# Shaping a Minibinder to a Fungal Tautomerase Domain

A histidine set in a threonine-rich loop marks the binding site on the target, a tautomerase cis-CaaD-like domain-containing protein from *Venturia inaequalis*. The binder is a 78-residue miniprotein. All structures and binding outcomes here are computed predictions, not assay measurements.

Target sequence: MPLYTITHTTPLSSTKKDKLAAALTTLHSTKFTTPKLFVNIRFVNAEHSRVETYVAGKSMQGRENNYLEAHVRDGAGRGREVFDELAGEVAGVWEDVTHTTNLRIFIYADIKSAHEYGLALPEAGQDRAWLRENLSAIEQKAEEGDEVMRDLVAEIGERGLLG

Starting binder: PPYFNLSPAGLAEYEREQDRRNELRDRIIDLIYAALKRAGPDNGITQAQIVAIIEEVMRILRQMSDDELEALLRRLLA

Co-folded model of the target and the binder:
Amino acid sequence: MPLYTITHTTPLSSTKKDKLAAALTTLHSTKFTTPKLFVNIRFVNAEHSRVETYVAGKSMQGRENNYLEAHVRDGAGRGREVFDELAGEVAGVWEDVTHTTNLRIFIYADIKSAHEYGLALPEAGQDRAWLRENLSAIEQKAEEGDEVMRDLVAEIGERGLLG
Amino acid sequence: PPYFNLSPAGLAEYEREQDRRNELRDRIIDLIYAALKRAGPDNGITQAQIVAIIEEVMRILRQMSDDELEALLRRLLA
């Protein structure tokens, strides 16, 4: 259940946003063996919002400045080295898609609790057990036409998330 | 005009126009980046230099009109 927020002055087309979101979702879900359903990505256009940024006490007005803030779960053996690696991988995704390196990345290992789709979500490292415990409810919602639950059922099969 | 004063239909049109312009810029940037990557190894151009060039290209493209962007894209695809 990470929440990535990208606050950007770099213009991003819908195509670039789709590429960034897909690549970050794949990166995070693969690295932590997490359902893609749990990965949330938000884009905020800083030029269309009232965001004013200062670095080293100086205004960034008129300068390219982009931020990525990732709120993630802590635990399950995740330490400083794991998050340093994640930050570097995120920087790589940004460079691959935008062809620039102007991104400041902050990772917060601070998600204590999450709730989505009428379900309390698991602690770090408990995703497989959570999927097993909720599988019947997930499958029932998918059969009832819930498109997100259909996607999750397909993902479980494709990635072997139940083990 | 400020986007917060637009009707829902006006806001949707504004967003489509901005997205179209960003698509033009992205296509131009991708073409220039690909050209720099093809040329770079043989000419000693580093990745850091390519990134710096792309950042300047982005700055230039922000100043261009839709017509100028379309003309540039056509020239790059020719």

The binder's first helix runs along target residues Pro11 to Lys16 and reaches target His99. Its second helix meets the target's His99 to Thr101 loop and, farther along, target Glu47 and Glu64. Its N-terminal loop lies by target His48. Each design is built from and compared with the baseline, the best binder so far.

## 1. R27Q

The mutation R27Q is predicted to be roughly neutral for binding. Neither arginine nor glutamine at this first-helix position makes lasting contact with the target, which probably explains why the charge is dispensable. The baseline stays.

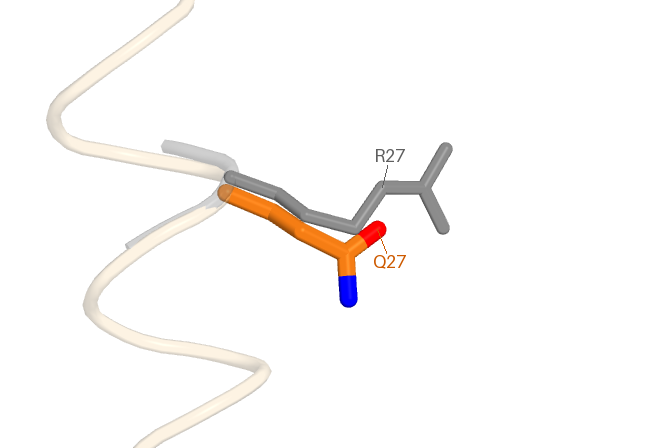
R27Q, with no target residue near enough to draw; close-ups show the old side chain in gray, the new in orange and target residues in blue. These views use one predicted model apiece and draw its polar contacts as dashes; the text follows the consensus of the predictions, so the two can differ.

## 2. V51P and M58Q

Put simply, V51P and M58Q make the modelled binder stick far more tightly. Both lie in the second helix. Pro51 rests against target Thr100 and Thr101, as valine did, while Gln58 leans on target Pro11 instead of methionine's partners, Thr10 and Thr100. Binder Ile54 gains contact with target Thr100, and binder Gln47 loses its hydrogen bond to target Glu95.

Proline restricts the backbone and may reseat the helix, but the mutations' contributions cannot be separated. Both enter the baseline.

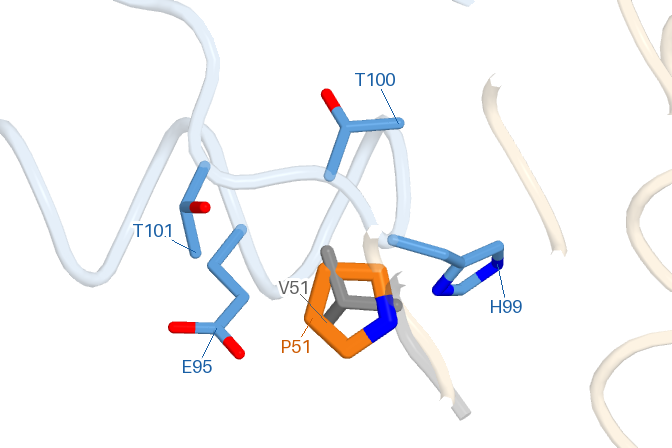
V51P beside target Glu95, His99, Thr100 and Thr101.

## 3. F4H

With F4H, the binder's predicted hold is essentially unchanged. Neither ring engages the target consistently from this N-terminal loop position, so histidine's hydrogen-bonding ability appears to go unused. The baseline keeps Phe4.

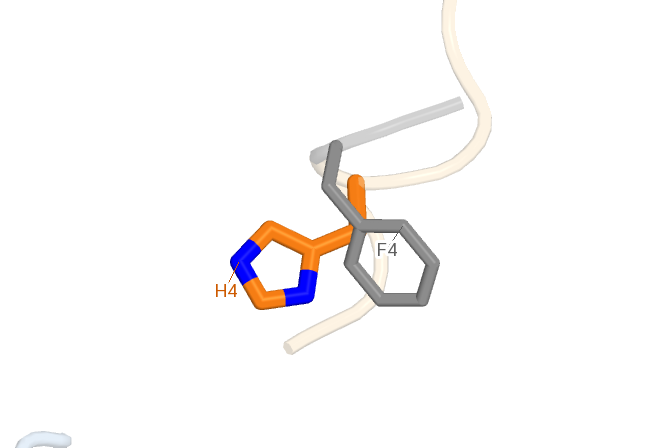
F4H, with no target residue near enough to draw.

## 4. E23T and R62F

Here E23T and R62F are examined together, and predicted binding is diminished. In the first helix, Glu23 hydrogen-bonds to the side chain and backbone of target Thr15; the shorter threonine only grazes target Ser13. In the second helix, Phe62 retains arginine's contact with target Pro11 but cannot form its salt bridges to target Glu47 and Glu64.

Either loss could outweigh the hydrogen bonds gained by binder Tyr14 and Asn22. Neither mutation is kept.

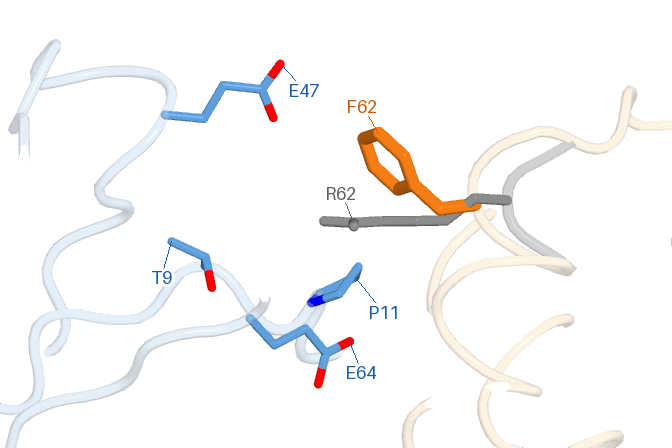
R62F beside target Thr9, Pro11, Glu47 and Glu64.

## 5. P51T and R62F

The pair P51T and R62F is predicted to be strongly unfavorable for binding. Binder Thr51 touches target Thr100 but loses Thr101, and binder Ile54 slips off Thr100. Phe62 again gives up the salt bridges.

The penalty exceeds that of the previous design, which hints that Pro51 matters, although neither mutation is tested alone. The baseline stands.

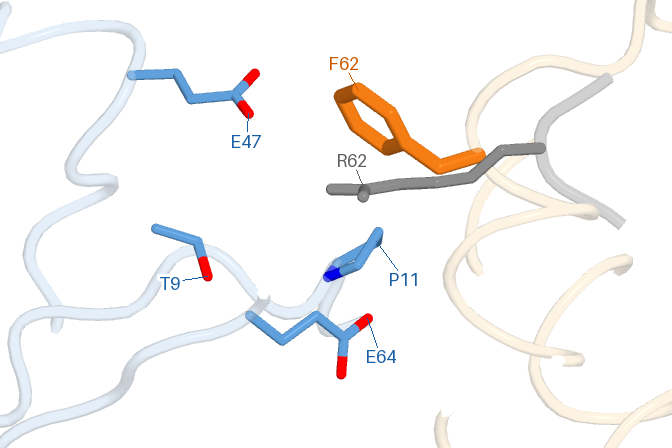
R62F in the P51T variant, with target Thr9, Pro11, Glu47 and Glu64.

## 6. Y33M

Put simply, Y33M is expected to make the binder stick much less tightly. Methionine still touches target His99 from the first helix, but a flexible chain probably matches the histidine ring less well than tyrosine's flat face. Farther away, binder Arg62 loses its salt bridge to target Glu64. Tyr33 stays.

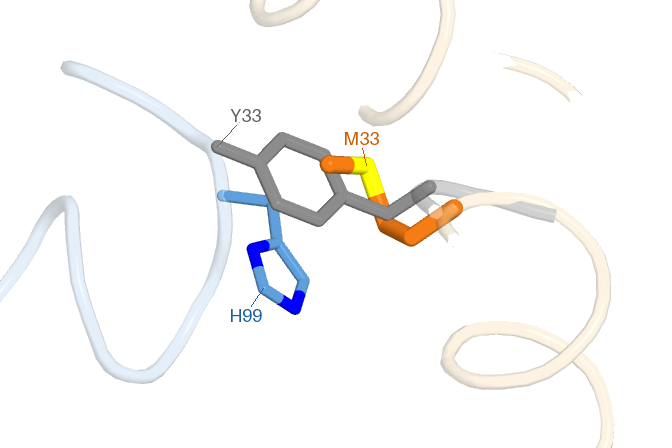
Y33M beside target His99.

## 7. Q18E

With Q18E, the computed hold on the target tightens. Gln18, in the first helix, has no regular partner, whereas glutamate hydrogen-bonds to target His48. The two side chains are similar in size, so the likely advantage is the carboxylate, a stronger hydrogen-bond acceptor.

Binder Phe4 also settles against target Arg50, and binder Asn22 against target Pro11. Q18E joins the baseline.

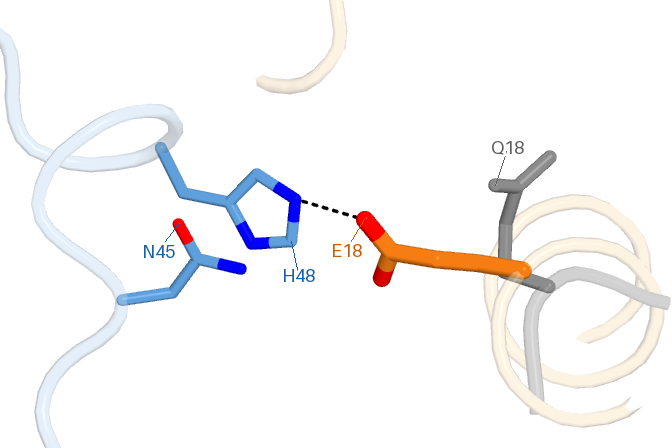
Q18E beside target Asn45 and His48.

## 8. E18S and N22I

Here E18S and N22I are combined, and predicted binding falls sharply. Binder Ser18 no longer bonds to target His48, probably because it is too short. Binder Ile22 covers target Pro11, Leu12 and Ser13 as asparagine did, but its hydrocarbon side chain cannot hydrogen-bond to the Leu12 backbone.

Binder Tyr3, Phe4 and Asp19 also lose contacts, so the damage seems to spread through this end of the interface. Both mutations are dropped.

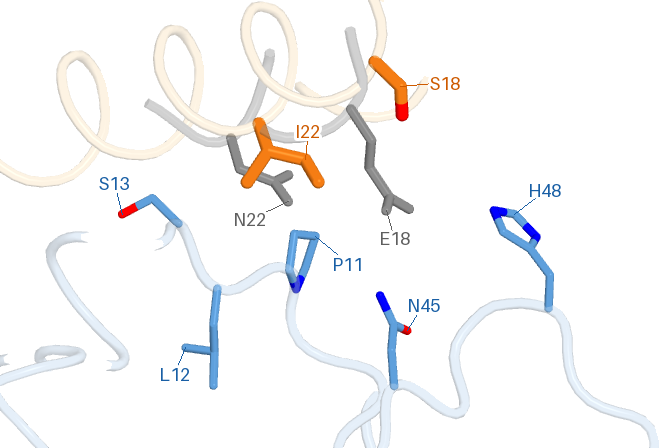
N22I and E18S with target Pro11, Leu12, Ser13, Asn45 and His48.

## 9. R25M

The predicted effect of R25M on binding is about neutral. Arg25, in the first helix, only brushes target Pro11, while methionine lies more fully against it. This added nonpolar contact brings no clear benefit, and the baseline retains arginine.

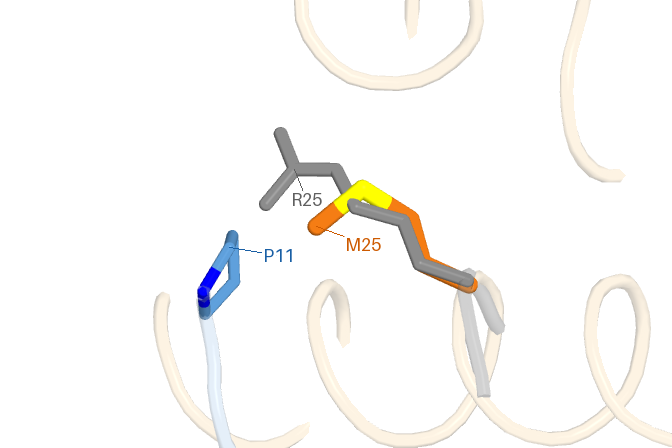
R25M beside target Pro11.

## 10. Y33R

Put simply, Y33R leaves the modelled binder sticking far less tightly. Arginine both touches and hydrogen-bonds to target His99. However, binder Asp30 loses its own bond to that histidine, and binder Asp26 loses its bond to the target Ser13 backbone.

As with methionine, mere contact with His99 seems a poor substitute for an aromatic ring. The baseline is unchanged.

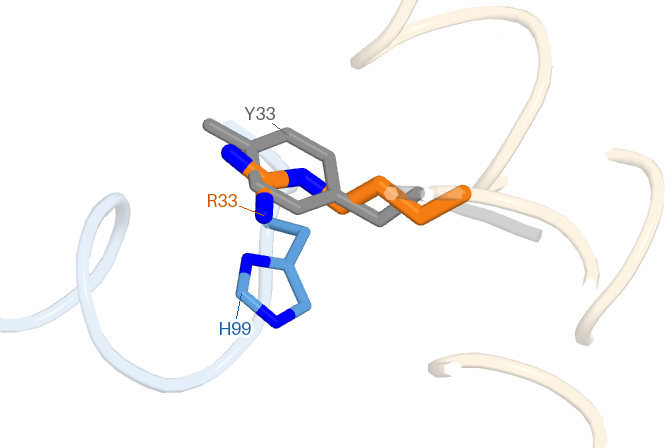
Y33R beside target His99.

## 11. E23F and Y33K

With E23F and Y33K, the predicted hold loosens drastically. The variant cannot be placed reliably on the target, so its contacts are unknown. Binder Phe23 lacks the carboxylate that bonds to target Thr15, and Lys33 lacks the ring that meets target His99. Either could be responsible, and neither is kept.

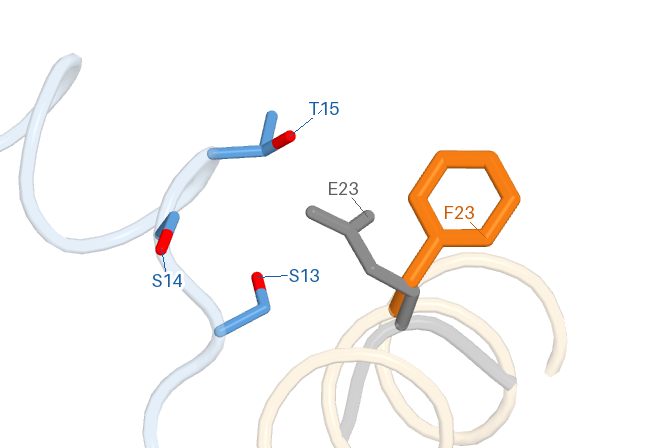
E23F laid onto the baseline's pose, with target Ser13, Ser14 and Thr15.

## 12. D19G

Here D19G is examined, and computed binding is greatly diminished. Asp19, in the first helix, hydrogen-bonds to the hydroxyl and backbone of target Ser14. Glycine has no side chain to do so and also tends to destabilize helices.

One turn along, binder Glu23 loses its bonds to target Thr15, suggesting that Asp19 holds its neighbor in register. Asp19 stays.

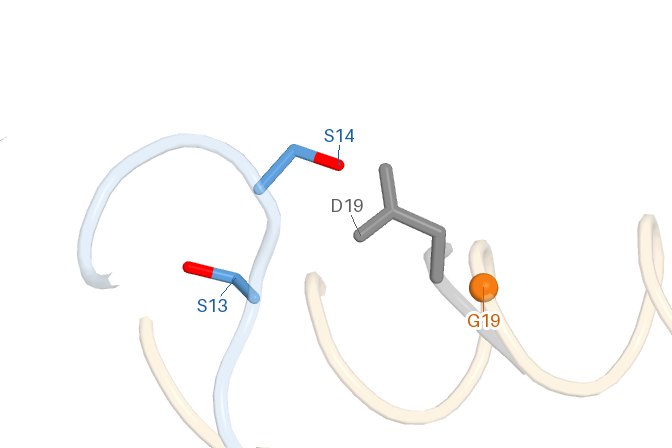
D19G beside target Ser13 and Ser14.

## 13. F4H and Q58R

The pair F4H and Q58R is predicted to be favorable for binding. Binder His4 keeps phenylalanine's contact with target Arg50 and adds hydrogen bonds to that residue and the target His48 backbone. Binder Gln58 only skims its surroundings in this baseline. Arginine instead lies against target Thr10 and Pro11, forms a salt bridge with Glu64 and bonds to the Thr98 backbone.

F4H alone is neutral in design 3, which points toward Arg58, but position 4 is off the target there and could contribute here. Both mutations enter the baseline, even though binder Glu55 now sits near the like-charged target Glu64.

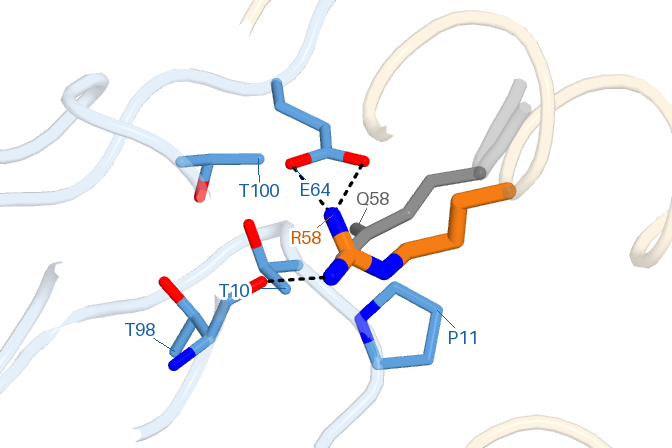
Q58R beside target Thr10, Pro11, Glu64, Thr98 and Thr100.

## 14. R58F

Put simply, R58F is predicted to make the binder stick less tightly. Phenylalanine fits against target Thr10, Pro11 and Thr100, but forfeits the Glu64 salt bridge and the Thr98 backbone bond. This single mutation suggests that arginine's charged tip adds something bulk cannot supply. Arg58 stays.

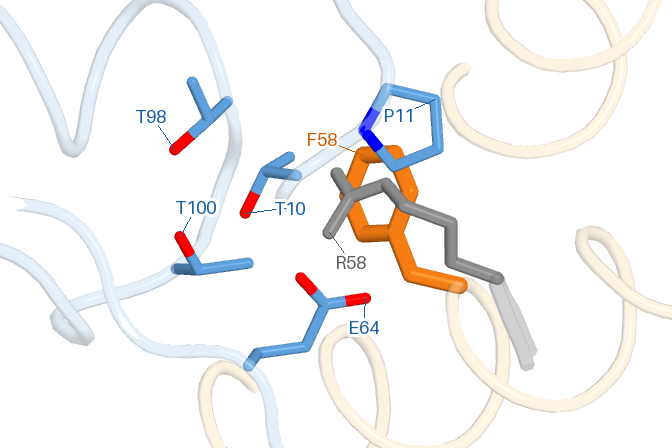
R58F beside target Thr10, Pro11, Glu64, Thr98 and Thr100.

## 15. N22A and E55L

With N22A and E55L, the modelled hold loosens. Binder Ala22 still touches target Ser13 but loses Leu12, including the backbone hydrogen bond. In the second helix, Leu55 stays against target Glu64 without the like charge.

Any relief from repulsion is apparently outweighed, perhaps by the loss of asparagine. Neither mutation is adopted.

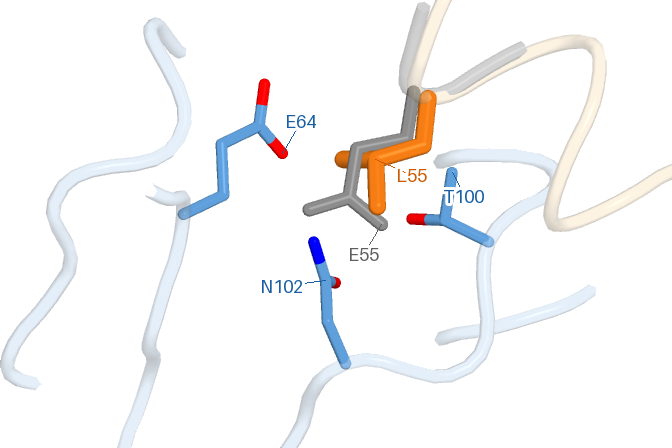
E55L beside target Glu64, Thr100 and Asn102.

## 16. E23A and I29W

Here E23A and I29W are examined, and expected binding is severely diminished. Binder Ala23 loses the bonds to target Thr15. Also in the first helix, Trp29 presses against target His99, which isoleucine only grazes, and bonds to the target Thr98 backbone. Binder His4 loses target Arg50.

The new contacts do not compensate. Removing Glu23 is a plausible cause, though the bulky tryptophan may also shift the binder. The baseline stands.

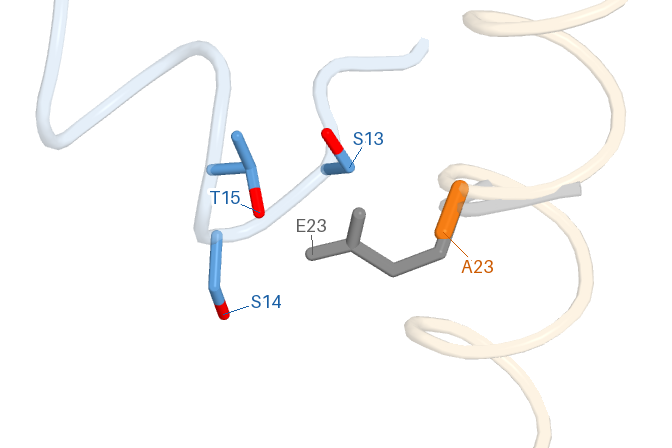
E23A beside target Ser13, Ser14 and Thr15.

## 17. D30Q and E55N

The pair D30Q and E55N is predicted to be highly unfavorable for binding. No dependable bound structure emerges. In the baseline, first-helix Asp30 forms a salt bridge with target Lys16 and a hydrogen bond with target His99, while binder Glu55 abuts target Glu64.

Neutral glutamine cannot preserve the salt bridge, making D30Q the more obvious suspect, but the pair is not separated. Neither is kept.

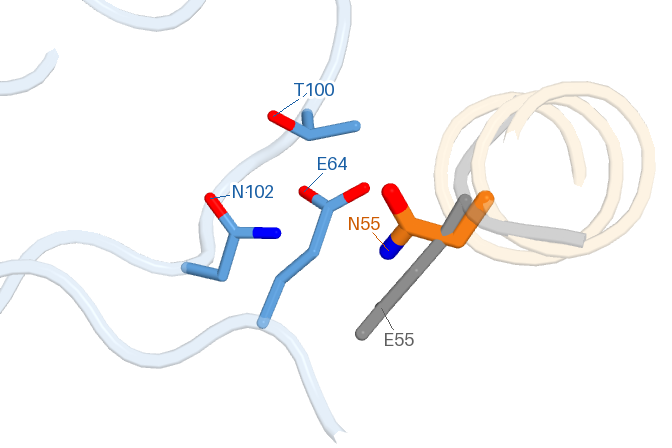
E55N laid onto the baseline's pose, with target Glu64, Thr100 and Asn102.

## The resulting binder

Design 13 is the best overall. It carries F4H, Q18E, V51P and M58R, the last by way of glutamine. Its interface is modelled with confidence, and its predicted binding is far better than the starting binder's.

Final binder: PPYHNLSPAGLAEYEREEDRRNELRDRIIDLIYAALKRAGPDNGITQAQIPAIIEEVRRILRQMSDDELEALLRRLLA

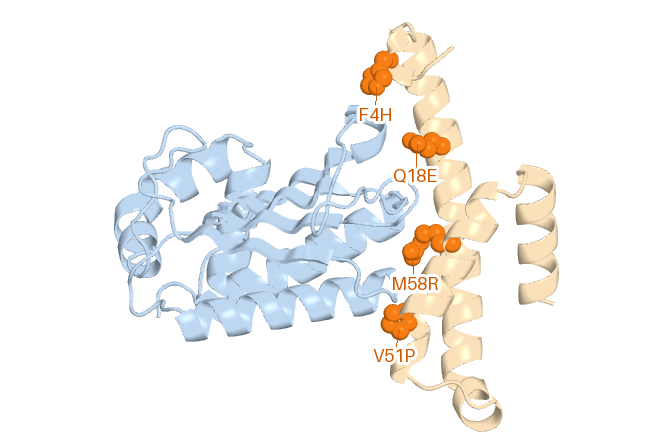
The final complex, with the target pale blue, the binder pale orange and side chains that differ from the start as orange spheres.

## What this target wants

Along the target's Leu12 to Lys16 stretch, the predictions favor polar binder side chains that reach backbone groups, hydroxyls and the lysine: Asp19, Asn22, Glu23, Asp26 and Asp30. Only Asp19 is tested alone, and Asp26 is never varied. At target His48 they favor a carboxylate at binder position 18, with Tyr3 and His4 alongside.

Around target His99 to Thr101, the favored residues are aromatic Tyr33, compact Pro51 and nonpolar Ile54, although the last two are not tested individually. The acidic target residues Glu64 and Glu47 are best matched by binder Arg58 and, less certainly, Arg62.

The predictions argue against flexible chains at position 33, phenylalanine in place of the interface arginines, and shortening or neutralizing the first helix's hydrogen-bonding side chains. Binder positions 25 and 27 tolerate the mutations tried, but offer no predicted gain.